The target was a UDP-glycosyltransferase domain-containing protein from the tea plant, Camellia sinensis, and the sequence used may represent a single domain of it. Its binding site was a largely helical surface with many hydrophobic side chains, addressed by a three-helix minibinder of 66 residues.

Target sequence: MYISFGSFFNLQLQEMEEIVRGLLESNRPFLWVLRVLPDGEKQEDKLSCKEKLEKQGLIVPWCSQVEVLSHPSVGRFVTHCGWNSTLESLVLGIPVLCLPQFTDQPTNAKLLEDEFETGVRAMENDEGIVEGDEIKRCIELVMGDGKIGEEIKKNSKKWKYLAKEAVKEGGSSHKNLRTFVDEIDDGF

Starting binder sequence: SMEETMRKLRAALRRLREARRNGGGMTEEEFIALMKEIMTLEMLLVAMDPRFLELLREFMRRRGHN

In the starting complex, the binder's first helix lay against target Phe180, Ile184 and Phe188. The second crossed a patch that included target Trp83, Leu87, Leu90, Phe116 and Trp159, and the third reached from Asn84 and Glu88 to Leu177 and Asp185.

All structures and binding changes described here came from computational prediction, without laboratory measurement. Each step made one or two replacements in the template, the best design up to that point, and was compared with it.

## Step 1: M43I and F52E

M43I and F52E together were predicted to bind worse, and the starting design remained the template. Binder Met43 in helix 2 had rested on target Leu90, Val91 and Trp159, and Phe52 in helix 3 on target Leu177, Phe180 and Val181. The variant could not be placed reliably, so its contacts were unknown. Introducing a carboxylate among hydrophobic residues was a plausible cost, although the effects of the two replacements could not be separated.

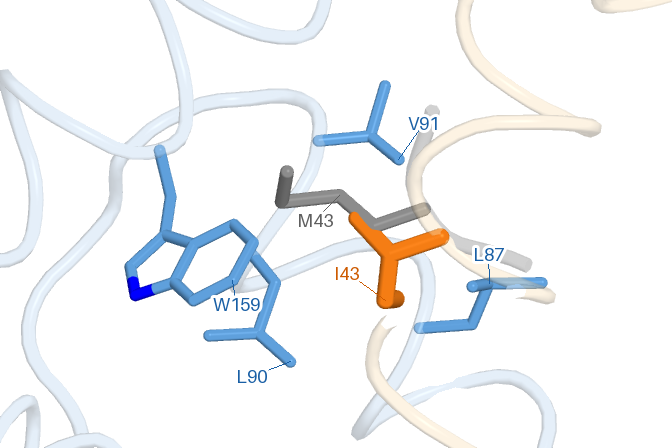
M43I beside target Leu87, Leu90, Val91 and Trp159, with the old side chain in gray, the new one in orange and target residues in blue. Throughout, dashed lines are the polar contacts of just the one model drawn; the text goes by what most predictions agree on, which may be fewer bonds.

## Step 2: H65F and N66S

Replacing the last two binder residues, with H65F and N66S, was expected to enhance affinity greatly. Neither original residue had held a stable contact. Phe65 now lay against target Trp83 and Asp104, while Ser66 hydrogen-bonded to Asp104 and Gln105, with its backbone also bonding to Asp104. An aromatic ring and a small polar residue appeared to anchor a previously loose tail on this mixed surface. Both replacements were carried into the new template.

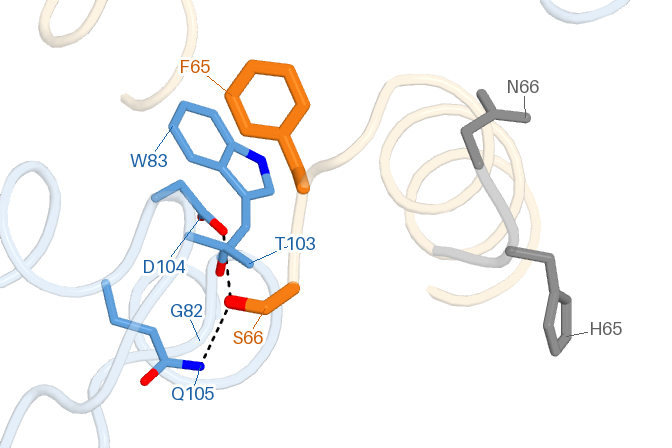
H65F and N66S near target Trp83, Thr103, Asp104 and Gln105, with the old binder laid onto the new pose.

## Step 3: R10Q

R10Q, in helix 1, left predicted binding about the same and was not retained. The glutamine preserved the arginine's packing against target Phe180 and Ile184 but gave up its salt bridge to Glu183. That ion pair therefore seemed to contribute little.

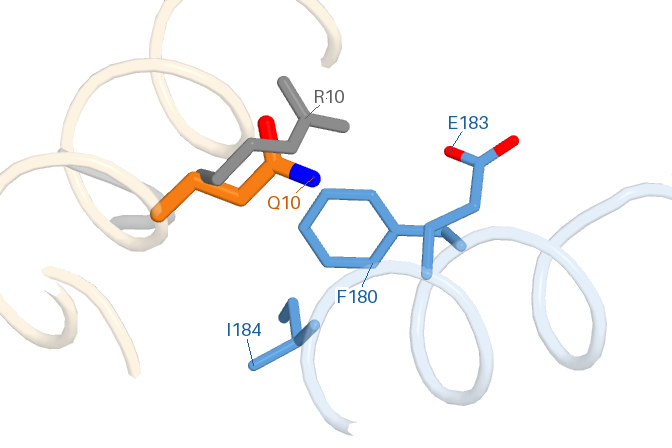
R10Q with target Phe180, Glu183 and Ile184.

## Step 4: E28D and R63P

The combination of E28D and R63P was strongly disfavored by the calculation and was discarded. Binder Glu28 in helix 2 had only grazed target Lys110. Arg63, late in helix 3, had formed a salt bridge with target Asp185, hydrogen-bonded to its backbone and leaned on Phe188. Neither new residue maintained a contact. Proline was the likelier cause, since it removed these interactions and tends to disrupt helices, but it was not tested alone.

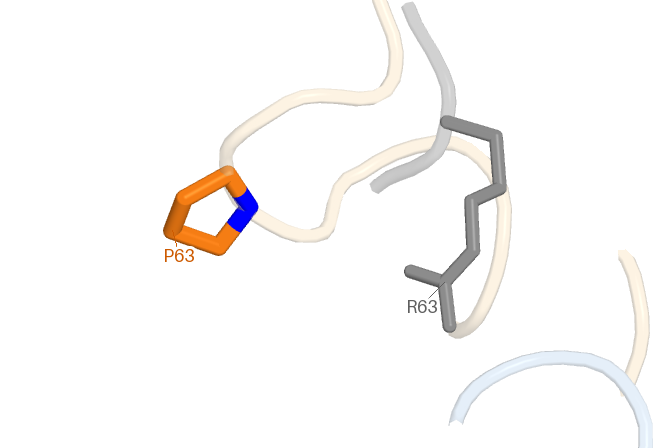
R63P, with the old binder laid onto the new pose and no target residue close enough to be drawn.

## Step 5: M39Y and R57Q

A variant carrying M39Y and R57Q underperformed in silico, leaving the template unchanged. In helix 2, Tyr39 kept the methionine's contacts with target Trp83, Thr86, Leu87, Leu90 and Phe116, reached Leu111 and hydrogen-bonded to Asn108. In helix 3, Gln57 stayed against target Asn84 and added a hydrogen bond to Glu88. However, binder Met43 lost target Val91 and Trp159, and Met48 lost Ala166. The rigid ring may have displaced helix 2 enough to outweigh the new bonds, though either replacement could have been responsible.

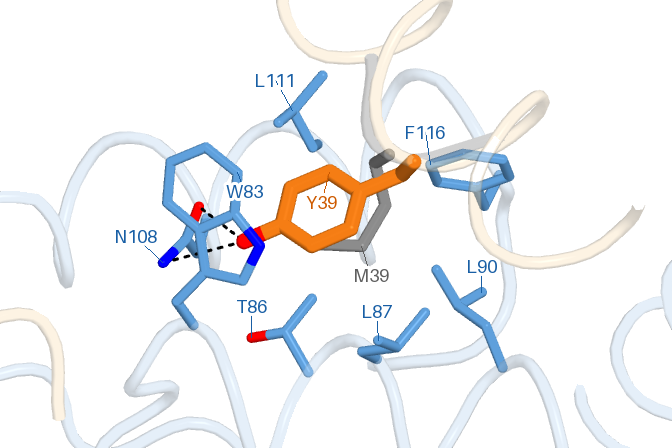
M39Y among target Trp83, Thr86, Leu87, Leu90, Asn108, Leu111 and Phe116.

## Step 6: K36E

K36E was expected to reduce affinity and was set aside. Binder Lys36, in helix 2, had paired with target Glu115 and packed against Phe116. Glutamate lost the Phe116 contact and put a negative charge next to Glu115. Exchanging attraction for repulsion was the most direct explanation.

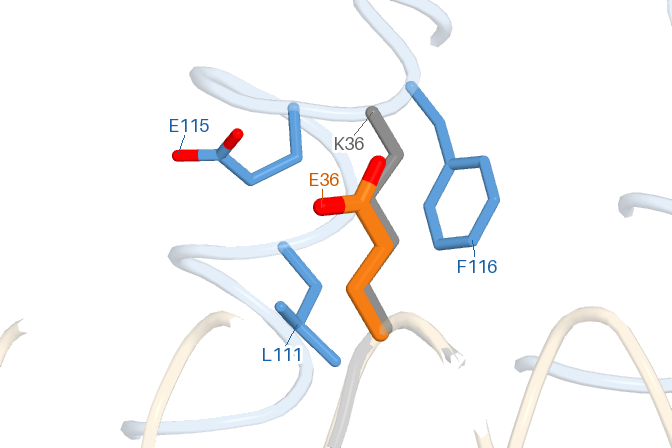
K36E with target Leu111, Glu115 and Phe116.

## Step 7: R20K

With R20K, the calculation showed no appreciable change, and the template was kept. Binder Arg20 in helix 1 had merely brushed target Phe188, and lysine made no lasting contact. The position appeared too peripheral for this exchange to matter.

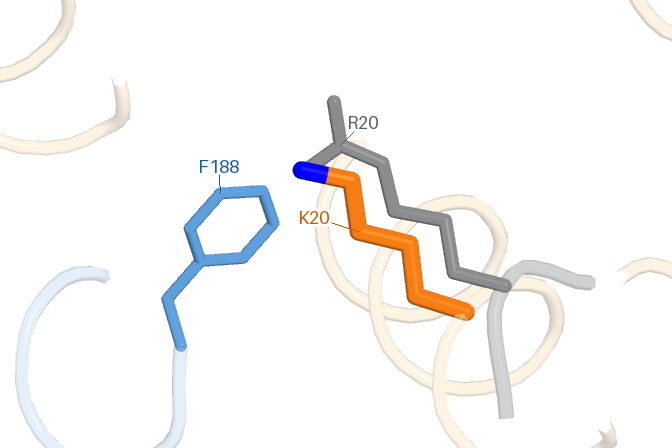
R20K near target Phe188.

## Step 8: R17K

R17K, one helical turn earlier, was predicted to bind worse and was not adopted. Like the arginine, Lys17 touched target Gly187 and hydrogen-bonded to its backbone, but it no longer packed against Phe188. With charge and hydrogen bond conserved, the result suggested that arginine's longer reach and flat guanidinium group suited the aromatic end of the target chain.

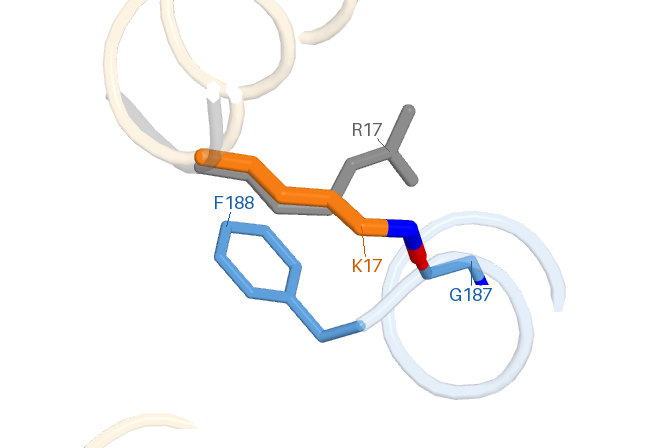
R17K with target Gly187 and Phe188.

## Step 9: L55I

L55I performed about as well as the template in silico and was not carried forward. Binder Leu55 in helix 3 had sat against target Leu177, Arg178 and Val181. Isoleucine lost Arg178 but retained both aliphatic partners, which was apparently sufficient. Binder Ser66 also gained a hydrogen bond to target Thr103, without net benefit.

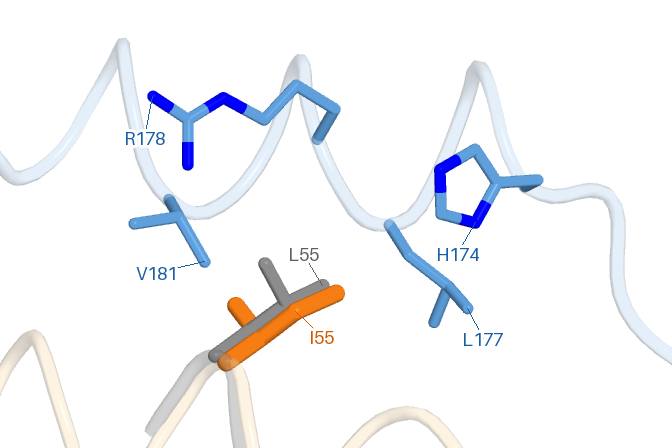
L55I with target His174, Leu177, Arg178 and Val181.

## Step 10: L55M

At the same position, L55M was predicted to bind much worse and was dropped. Methionine retained all of leucine's partners and extended to target His174. Elsewhere, binder Arg10 lost target Ile184, Arg17 lost Phe188, and Met39 moved from Leu87 toward Asn108 and Leu111. Since leucine and isoleucine were comparable, a compact branched side chain may have seated the binder better than a long flexible one. The local contacts alone did not account for so large a decline.

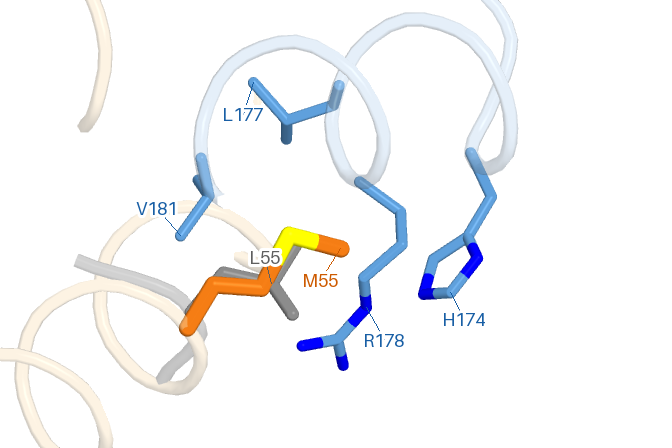
L55M with target His174, Leu177, Arg178 and Val181.

## Step 11: M43A and F65H

M43A combined with F65H left expected affinity essentially unchanged, so neither was retained. Ala43 still touched target Leu90 and Trp159 but lost Val91 and Leu162, while binder Thr40 and Ala47 picked up Trp159 and Val91, respectively. The restored His65 contacted target Asp104 but not Trp83. Neighboring residues may thus have compensated for the smaller side chain at 43. The result also hinted that Ser66 carried much of the gain in step 2, although the accompanying M43A prevented a firm assignment.

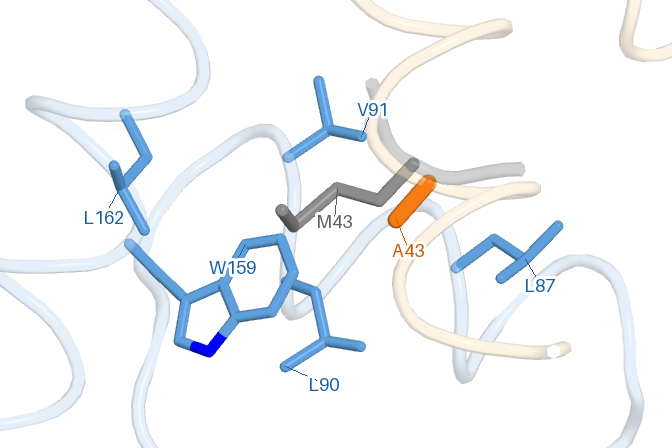
M43A with target Leu87, Leu90, Val91, Trp159 and Leu162.

## Step 12: E42F

The calculation strongly disfavored E42F, and the template stood. Binder Glu42 in helix 2 had hydrogen-bonded to target Trp83 while packing against it and Leu87. Phenylalanine touched the same residues but could not form that bond, and binder Met35 and Ile38 also lost contact with Trp83. The carboxylate probably helped to position the indole against helix 2, a role that a bulky nonpolar ring could not fill.

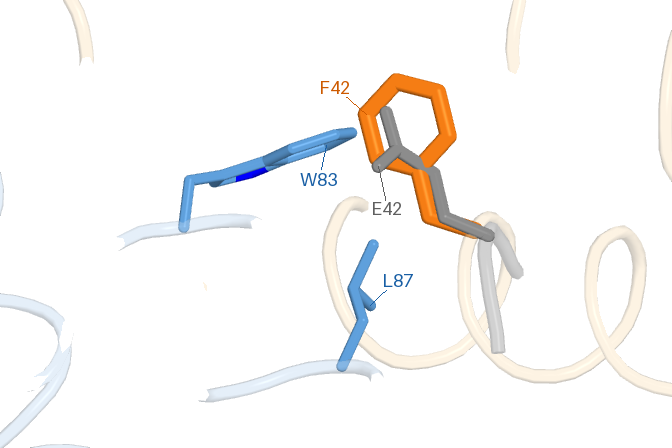
E42F with target Trp83 and Leu87.

## Step 13: L9N and S66Q

L9N and S66Q together underperformed by a wide margin in silico and were rejected. Binder Leu9 in helix 1 had packed against target Phe180, and Ser66 had tied the tail to Asp104 and Gln105. No trustworthy arrangement of the complex emerged. A polar amide at a hydrophobic contact, a longer side chain at the tail, or both could have caused the decline.

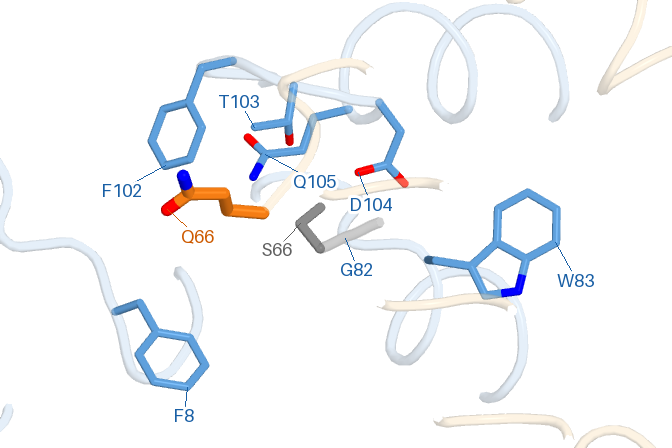
S66Q near target Trp83, Thr103, Asp104 and Gln105, with the variant laid onto the earlier design's pose.

## Step 14: F52L

F52L was predicted to bind better and became the template. In helix 3, leucine kept the phenylalanine's contact with target Leu177 but relinquished Phe180. Meanwhile, binder Phe59 gained target Val181, and Met35 gained Thr107. A smaller side chain may have let the helices settle more comfortably while preserving the hydrophobic character that glutamate had removed in step 1.

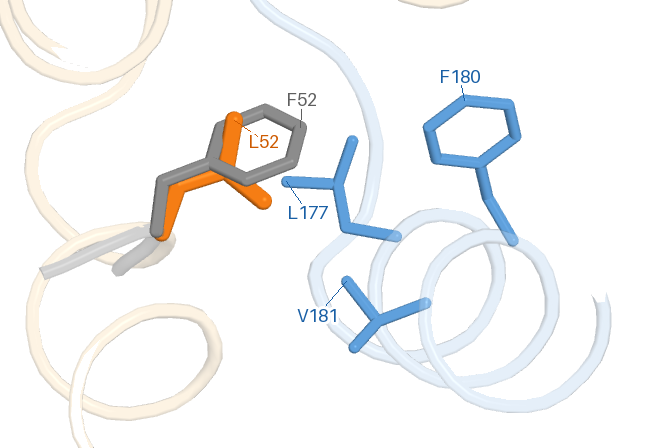
F52L with target Leu177, Phe180 and Val181.

## Step 15: L53Y

The adjacent replacement L53Y outperformed this template in silico and was carried forward. Binder Leu53 had only packed against target Glu88, whereas tyrosine hydrogen-bonded to it and also lay against Asn84. A ring bearing a hydroxyl seemed better matched to these polar residues, even though binder Glu42 lost target Leu87 and Phe59 lost Val181.

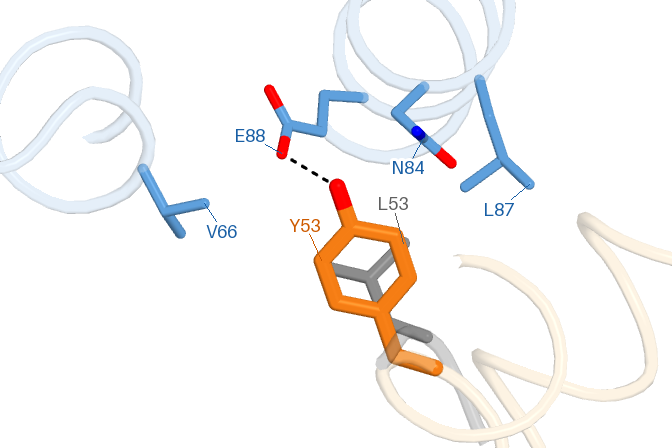
L53Y with target Val66, Asn84, Leu87 and Glu88.

## Step 16: F59Y

F59Y made little difference to predicted binding and was not kept. Tyrosine preserved the packing of this helix 3 position against target Ile184 and Asp185, but both it and binder Leu16 lost Phe188. The added hydroxyl found no hydrogen-bonding partner on the target, consistent with the absence of a gain.

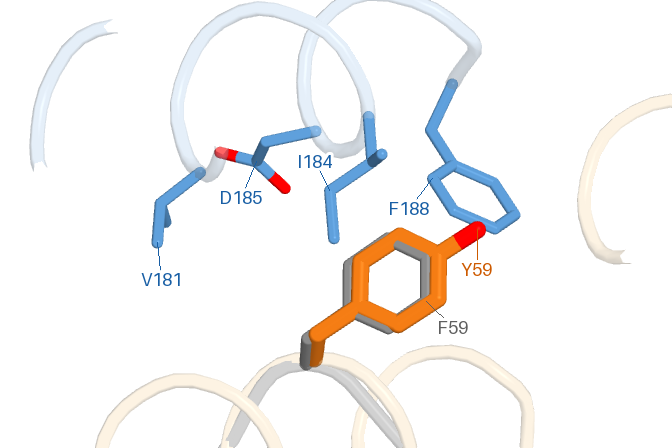
F59Y with target Val181, Ile184, Asp185 and Phe188.

## Final design and preferences of the site

The best design was the template from step 15, which carried F52L, L53Y, H65F and N66S. It was predicted to bind much better than the starting design, with a confidently modelled interface.

Final binder sequence: SMEETMRKLRAALRRLREARRNGGGMTEEEFIALMKEIMTLEMLLVAMDPRLYELLREFMRRRGFS

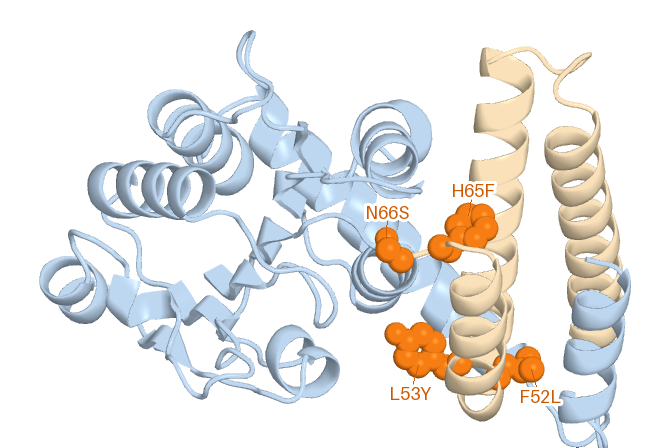
The final complex, with the target in pale blue, the binder in pale orange and side chains that differed from the start as orange spheres.

The predictions favored a hydrophobic interface supported by specific polar contacts. Binder Leu9 and Leu13 covered target Phe180, Ile184 and Phe188, while Met39 and Met43 occupied the patch around Leu90. Near target Leu177, leucine was preferred to phenylalanine at binder position 52, and leucine or isoleucine to methionine at 55. Either phenylalanine or tyrosine served at 59.

The favored polar partners were binder Glu42 for target Trp83, Lys36 for Glu115, Tyr53 for Glu88, and Arg17 for Gly187 and Phe188. The preferred tail placed Ser66 at target Asp104 and Gln105, with Phe65 beside Trp83. Binder Arg63 paired with target Asp185, whereas Arg10 and Arg20 tolerated the replacements tried.

Single replacements argued against an acid at binder position 36, phenylalanine at 42, lysine at 17 and methionine at 55. Paired replacements suggested, less firmly, avoiding polar or charged residues at 9 and 52, tyrosine at 39, proline at 63 and glutamine at 66. Additional contacts did not reliably improve predicted binding, particularly when existing packing was lost elsewhere.